# Editing a nanobody against dodecin

The target is bacterial dodecin: MAVLKVIEVLANSDKSWEDAAEKALAQASKSVDHIRSIYINEQSCTVKDGKIASYRVNTKITFEVK

The starting nanobody is: EVQLVESGGGLVQPGGSLTLSCAASGFTFPTILMAWYRQAPGKKRELVAGIRLFSGASYMDSVKGRFTISRDNAKNSVYLQMNSLRAEDTAVYYCARTYYTRSSPSNRPYSWGQGTLVTVSS

All structures and outcomes here are computed predictions, with nothing measured in a lab.

## 1. Ile32→Phe and Arg108→Tyr

With Ile32→Phe and Arg108→Tyr, predicted affinity is sharply down from the parent sequence, meaning the best design so far. In the parent, CDR1's Ile32 shares a backbone hydrogen bond with target Glu8 and rests against target Val9, while CDR3's Arg108 makes a backbone hydrogen bond to target Arg56. The variant has no reliable binding pose, so crowding by the phenyl ring is only a possibility. Neither edit is kept.

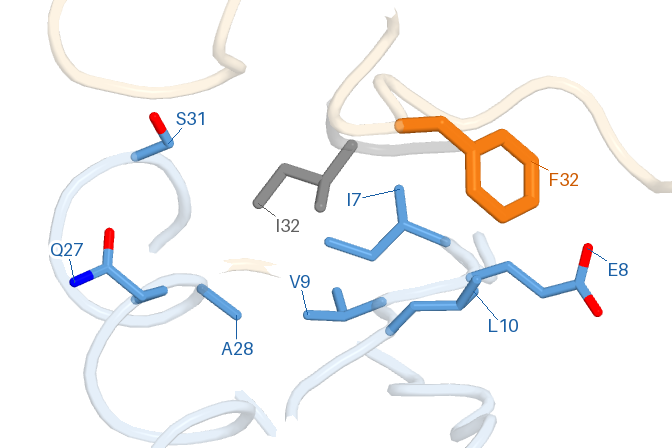
Ile32→Phe, with the old side chain gray, the new one orange, and target residues including Glu8, Val9 and Ala28 blue. Dashes in these pictures mark polar contacts in a single prediction; some don't hold up in repeat predictions, and the text doesn't count them.

## 2. Tyr100→His and Tyr110→Arg

Tyr100→His with Tyr110→Arg is predicted to reduce affinity greatly compared with the parent sequence. In CDR3, Tyr100 pairs its backbone with target Leu10 and leans on target Gln27, while Tyr110 covers Leu10 and hydrogen-bonds to target Glu42. The variant cannot be placed confidently and is dropped. Arginine may be a poor cover for a nonpolar leucine.

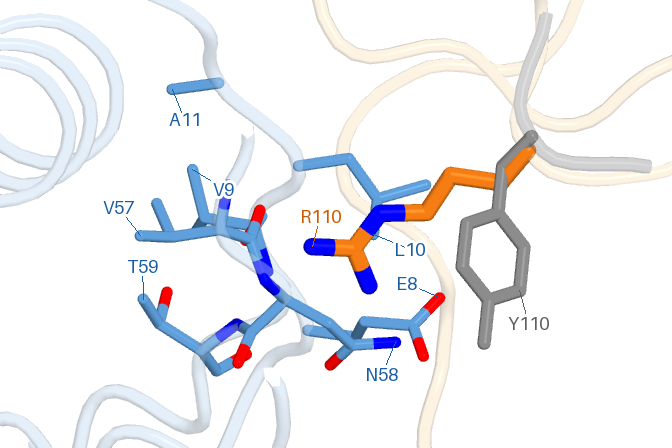
Tyr110→Arg, overlaid on the parent pose near target Leu10 and Asn58.

## 3. Arg97→Asn and Tyr99→Trp

Judged against the parent sequence, the Arg97→Asn, Tyr99→Trp variant has a looser modelled hold. CDR3's Arg97 forms a salt bridge with target Glu8, and Tyr99 lies across target Leu10, Ala11 and Arg56. The new contacts are uncertain, but neutral asparagine cannot supply that charge pair. The parent stays.

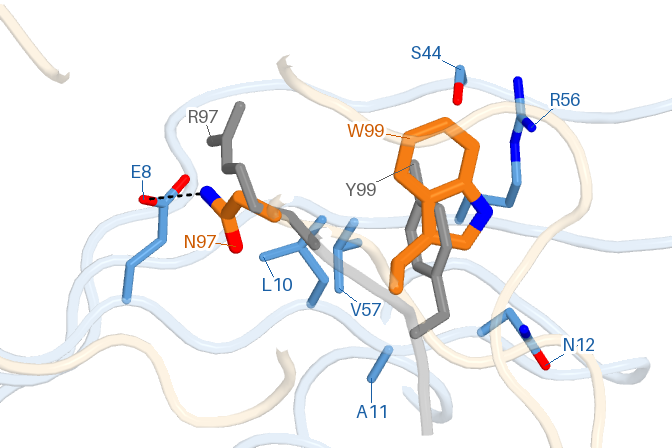
Arg97→Asn and Tyr99→Trp beside target Glu8, Leu10 and Arg56.

## 4. Ile32→Phe and Tyr110→Ile

The Ile32→Phe, Tyr110→Ile variant is expected to associate far less readily than the parent sequence. No dependable pose emerges, and both edits are discarded. Phenylalanine adds bulk beside target Val9, while isoleucine lacks the ring and hydroxyl that binder Tyr110 offers target Leu10 and Glu42. Either change could be responsible.

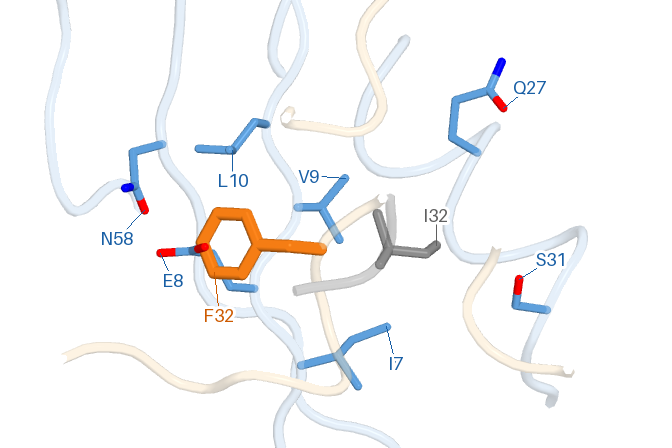
Ile32→Phe, overlaid on the parent pose near target Glu8 and Val9.

## 5. Arg97→Tyr and Thr98→Ile

Arg97→Tyr and Thr98→Ile send predicted affinity far below that of the parent sequence. Tyrosine removes the positive charge facing target Glu8, whereas CDR3's Thr98 only grazes target Leu10. The lost charge is a plausible cause, although isoleucine could also disturb the loop. The variant has no trustworthy placement and is set aside.

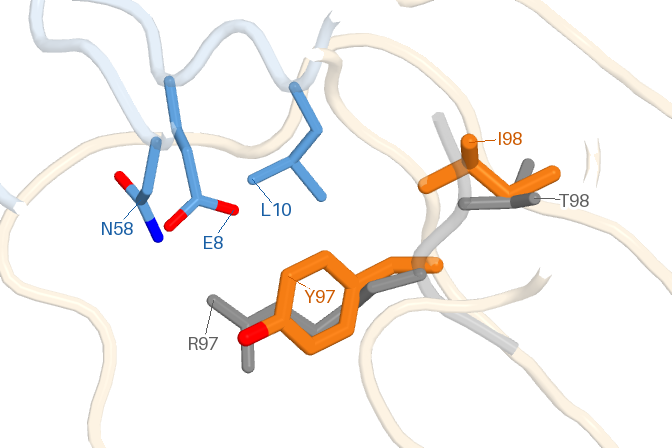
Arg97→Tyr and Thr98→Ile, overlaid on the parent pose near target Glu8, Leu10 and Asn58.

## 6. Thr31→Arg and Ile32→Tyr

Compared with the parent sequence, Thr31→Arg with Ile32→Tyr is predicted to weaken binding greatly. CDR1's Thr31 hydrogen-bonds to target Glu8 and nestles against both it and Leu10. Two large side chains may not fit where the backbones run so close, though the new arrangement is unresolved. Neither edit carries forward.

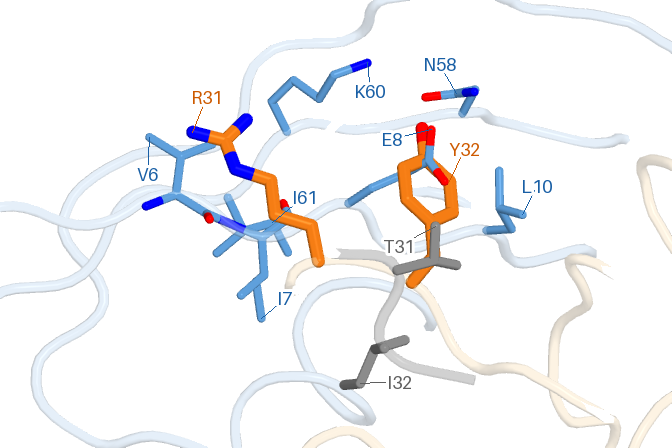
Thr31→Arg and Ile32→Tyr, overlaid on the parent pose near target Ile7, Glu8 and Leu10.

## 7. Thr31→Val and Tyr100→Arg

The Thr31→Val, Tyr100→Arg variant's computed hold is much looser than the parent sequence's. Valine keeps threonine's shape but has no hydroxyl for target Glu8, and arginine puts a flexible charge where a ring meets target Gln27. Both are plausible costs, and there is no clear pose to inspect. The parent stays.

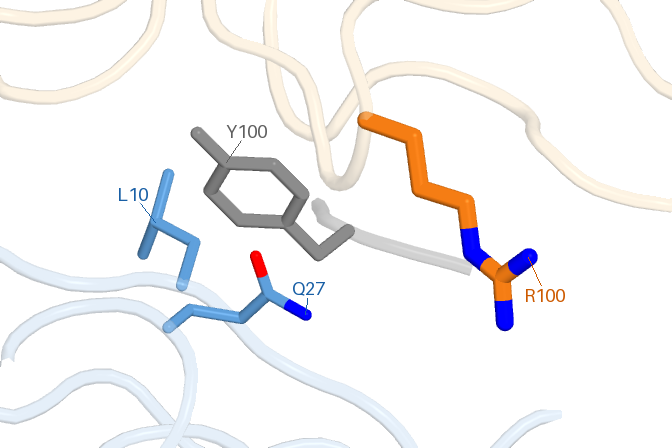
Tyr100→Arg, overlaid on the parent pose near target Leu10 and Gln27.

## 8. Phe29→Trp and Tyr99→Glu

The Phe29→Trp, Tyr99→Glu variant is predicted to associate less readily than the parent sequence. CDR1's Phe29 sits on target Val6, Ile7 and Lys60, where tryptophan may be too large. Glutamate could in principle pair with target Arg56, but it gives up the ring over target Leu10 and Ala11. The pose is uncertain, and both edits are dropped.

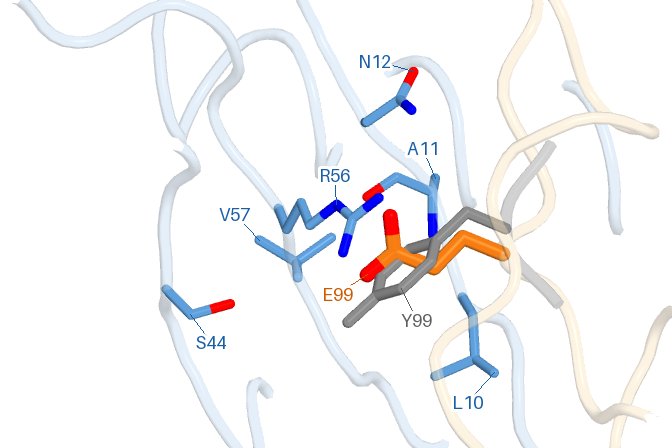
Tyr99→Glu, overlaid on the parent pose near target Leu10, Ala11 and Arg56.

## 9. Pro30→Leu and Ile32→Phe

For Pro30→Leu with Ile32→Phe, predicted affinity is steeply down from the parent sequence. Both original residues bond backbone to backbone with target Glu8, and the variant, which is not kept, finds no convincing pose. All three variants with binder Phe32 fare far worse, suggesting limited room there, although each carries a second edit.

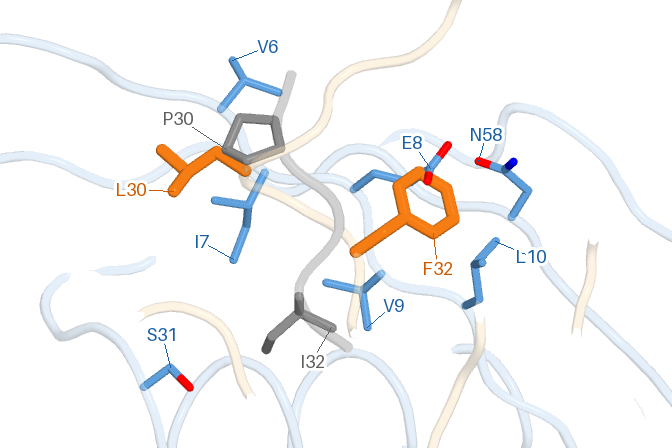
Pro30→Leu and Ile32→Phe, overlaid on the parent pose near target Ile7, Glu8 and Val9.

## 10. Arg97→Lys and Tyr99→Val

Arg97→Lys with Tyr99→Val is predicted to reduce affinity relative to the parent sequence. Lysine retains a positive charge for target Glu8, but valine is probably too short to span target Leu10, Ala11 and Arg56. No reliable pose confirms this, and the parent stays.

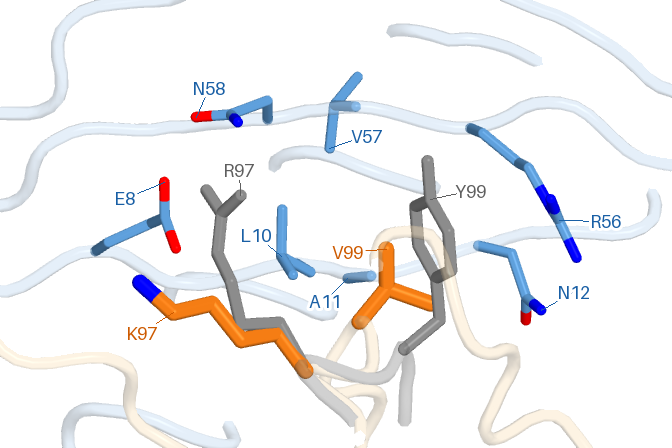
Arg97→Lys and Tyr99→Val, overlaid on the parent pose near target Glu8, Leu10 and Arg56.

## 11. Tyr100→Phe and Arg102→Ser

Judged against the parent sequence, the Tyr100→Phe, Arg102→Ser variant has a firmer modelled hold. Binder Phe100 keeps the contacts with target Leu10 and Gln27 and adds backbone pairing with target Asn12. Where CDR3's Arg102 only brushes Gln27, Ser102 makes a backbone hydrogen bond to it. Binder Thr31 loses its packing against Leu10.

Shedding a hydroxyl and a long charged side chain may let CDR3 settle closer, though neither edit is tested alone. Both enter the parent sequence.

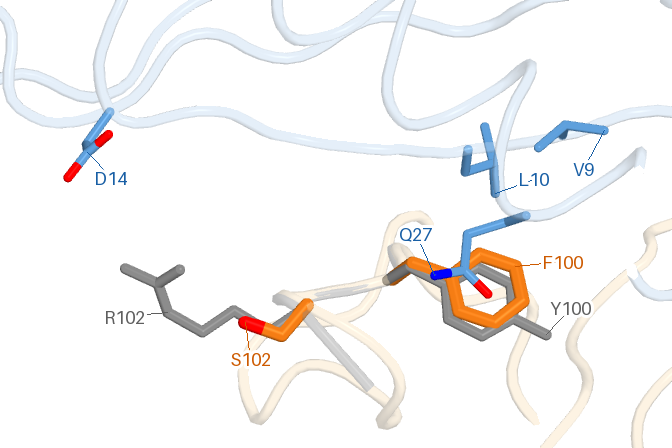
Tyr100→Phe and Arg102→Ser beside target Val9, Leu10 and Gln27.

## 12. Arg97→Lys and Ser103→Leu

The Arg97→Lys, Ser103→Leu variant is expected to associate about as readily as the parent sequence. Lysine preserves the salt bridge to target Glu8. CDR3's Ser103 skims target Gln27 and Lys30, and leucine finds no lasting contact. Binder Thr31 regains target Leu10, and binder Tyr110 adds a hydrogen bond to target Asn58.

Neither edit is kept. The apparent tolerance of lysine points to Tyr99→Val as the likelier cost in variant 10, although the parents differ.

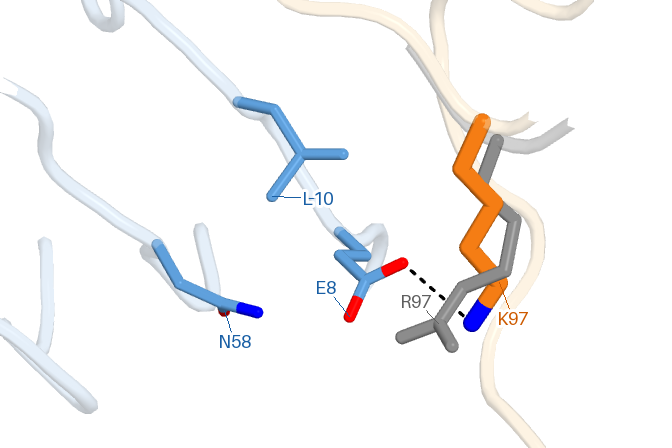
Arg97→Lys beside target Glu8, Leu10 and Asn58.

## 13. Pro30→Ser and Phe100→Tyr

With Pro30→Ser and Phe100→Tyr, predicted affinity falls far below that of the parent sequence. The parent's residues pair with the target backbone at Glu8, Leu10 and Asn12, whereas the variant cannot be positioned reliably. Since the starting design accommodates Tyr100, suspicion falls on the loss of proline, whose rigidity may shape CDR1 for pairing. Both edits are dropped.

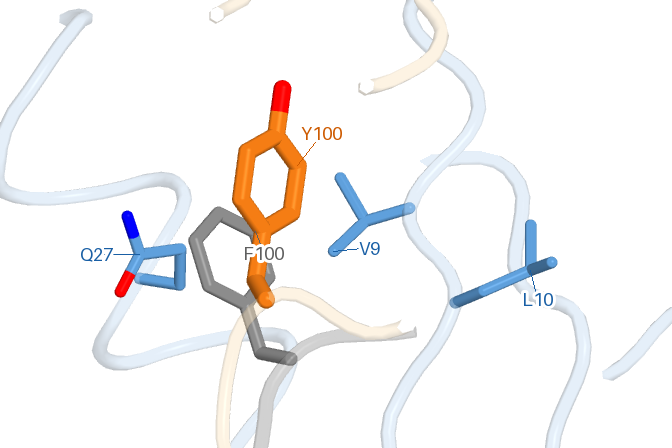
Phe100→Tyr beside target Val9, Leu10 and Gln27.

## 14. Ile32→Leu and Phe100→Leu

Ile32→Leu with Phe100→Leu is predicted to enhance affinity compared with the parent sequence. Binder Leu32 keeps target Glu8 and Val9, while its contact with the target helix shifts from Ala28 and Ser31 to Gln27. Binder Leu100 keeps target Leu10 and Gln27 but loses the backbone bond to Asn12, and binder Tyr110 gains a hydrogen bond to target Asn58.

Leucine's branching may suit position 32, but the contacts do not clearly explain the gain. Both edits carry forward.

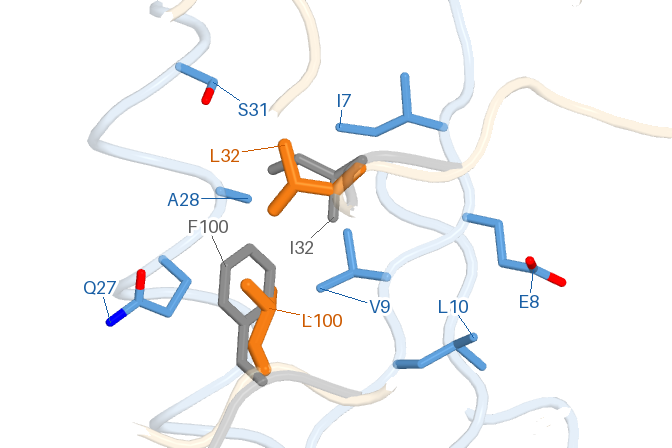
Ile32→Leu and Phe100→Leu beside target Val9, Leu10, Gln27 and Ala28.

## 15. Phe29→Tyr and Leu100→Phe

Against the parent sequence, the Phe29→Tyr, Leu100→Phe variant's computed hold is firmer. Binder Tyr29 covers the same target residues as before, Val6, Ile7 and Lys60. The restored Phe100 regains backbone pairing with target Asn12 and now lies against target Val9 and Ala11 as well as Gln27.

Elsewhere in the binder, Leu32 reaches target Ala28, Ser102 and Ser103 gain hydrogen bonds to target Gln27, and Leu53 loses its backbone bond to target Ser31. The ring at 100 plausibly fills the space between strand and helix better, though Tyr29 may contribute. This variant becomes the parent.

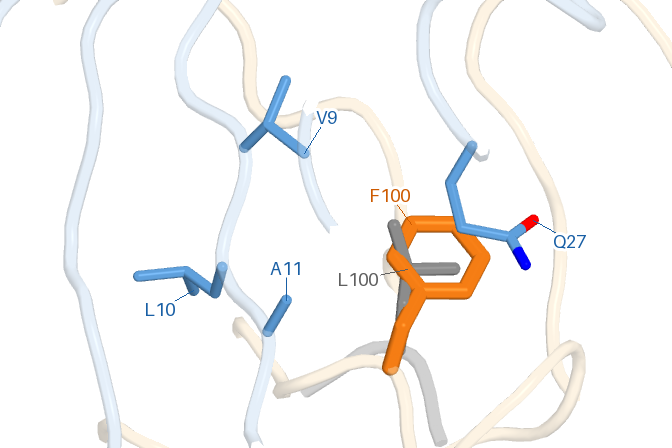
Leu100→Phe beside target Val9, Leu10, Ala11 and Gln27.

## 16. Tyr29→Lys and Thr101→Pro

The Tyr29→Lys, Thr101→Pro variant is predicted to associate less readily than the parent sequence. Binder Lys29 keeps target Val6 but loses Ile7 and Lys60, whose like charge may repel it. In CDR3, Thr101's hydrogen bond to target Asn12 gives way to a backbone bond from Pro101.

Binder Phe100 gains another backbone bond to Asn12 but lifts off target Val9 and Ala11, and binder Ser102 loses its bond to target Gln27. Proline may therefore be reshaping the loop. Neither edit is kept.

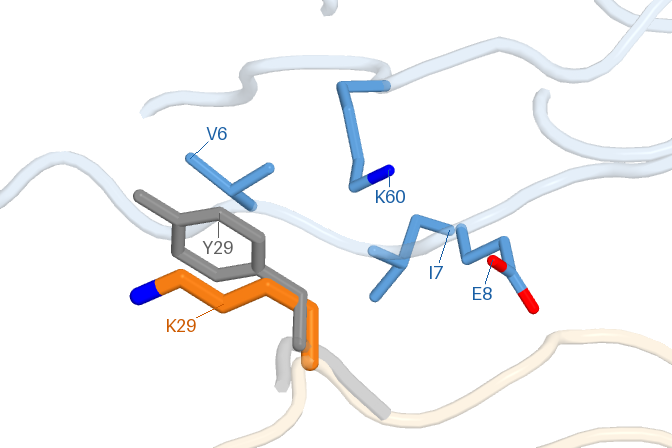
Tyr29→Lys beside target Val6, Ile7 and Lys60.

## The final design and what dodecin wants

Variant 15 is the best overall and is predicted to bind far better than the start. It carries Phe29→Tyr, Ile32→Leu, Tyr100→Phe and Arg102→Ser.

Its sequence is: EVQLVESGGGLVQPGGSLTLSCAASGFTYPTLLMAWYRQAPGKKRELVAGIRLFSGASYMDSVKGRFTISRDNAKNSVYLQMNSLRAEDTAVYYCARTYFTSSSPSNRPYSWGQGTLVTVSS

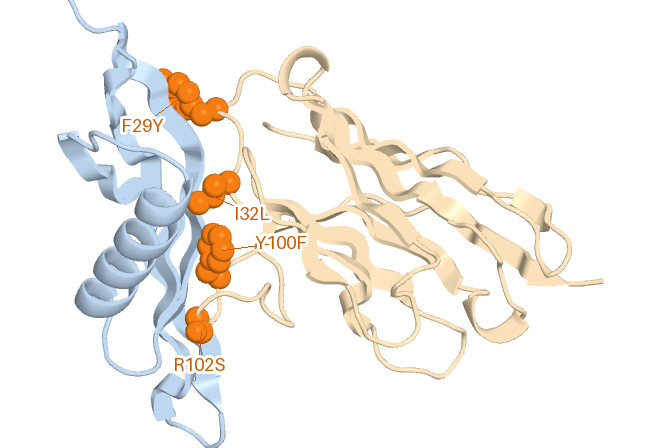
The final complex, with the target pale blue, the binder pale orange and the side chains that differ from the start as orange spheres.

The predictions favor a binder that pairs its backbone with the target strand from Glu8 to Asn12, using positions 30, 32 and 100. In CDR1 they favor tyrosine or phenylalanine at 29, proline at 30, threonine at 31 for target Glu8, and a medium aliphatic residue such as leucine at 32. The unedited CDR2 supplies Arg52 for target Gln27, and nonpolar Leu53 and Phe54 for target Ile7 and Val32.

In CDR3 they favor a positive charge at 97 for target Glu8, tyrosines at 99 and 110 around target Leu10, and a nonpolar residue at 100, with phenylalanine making the fullest contact. Small polar residues at 101 to 103 bond to target Asn12, Gln27 and Lys30.

The predictions disfavor aromatic rings at 32, replacing Pro30 or Thr31, neutralizing 97, replacing Tyr99 or Tyr110, and histidine or arginine at 100, as well as lysine at 29 combined with proline at 101. Because every variant carries two edits, these single-position preferences remain inferences.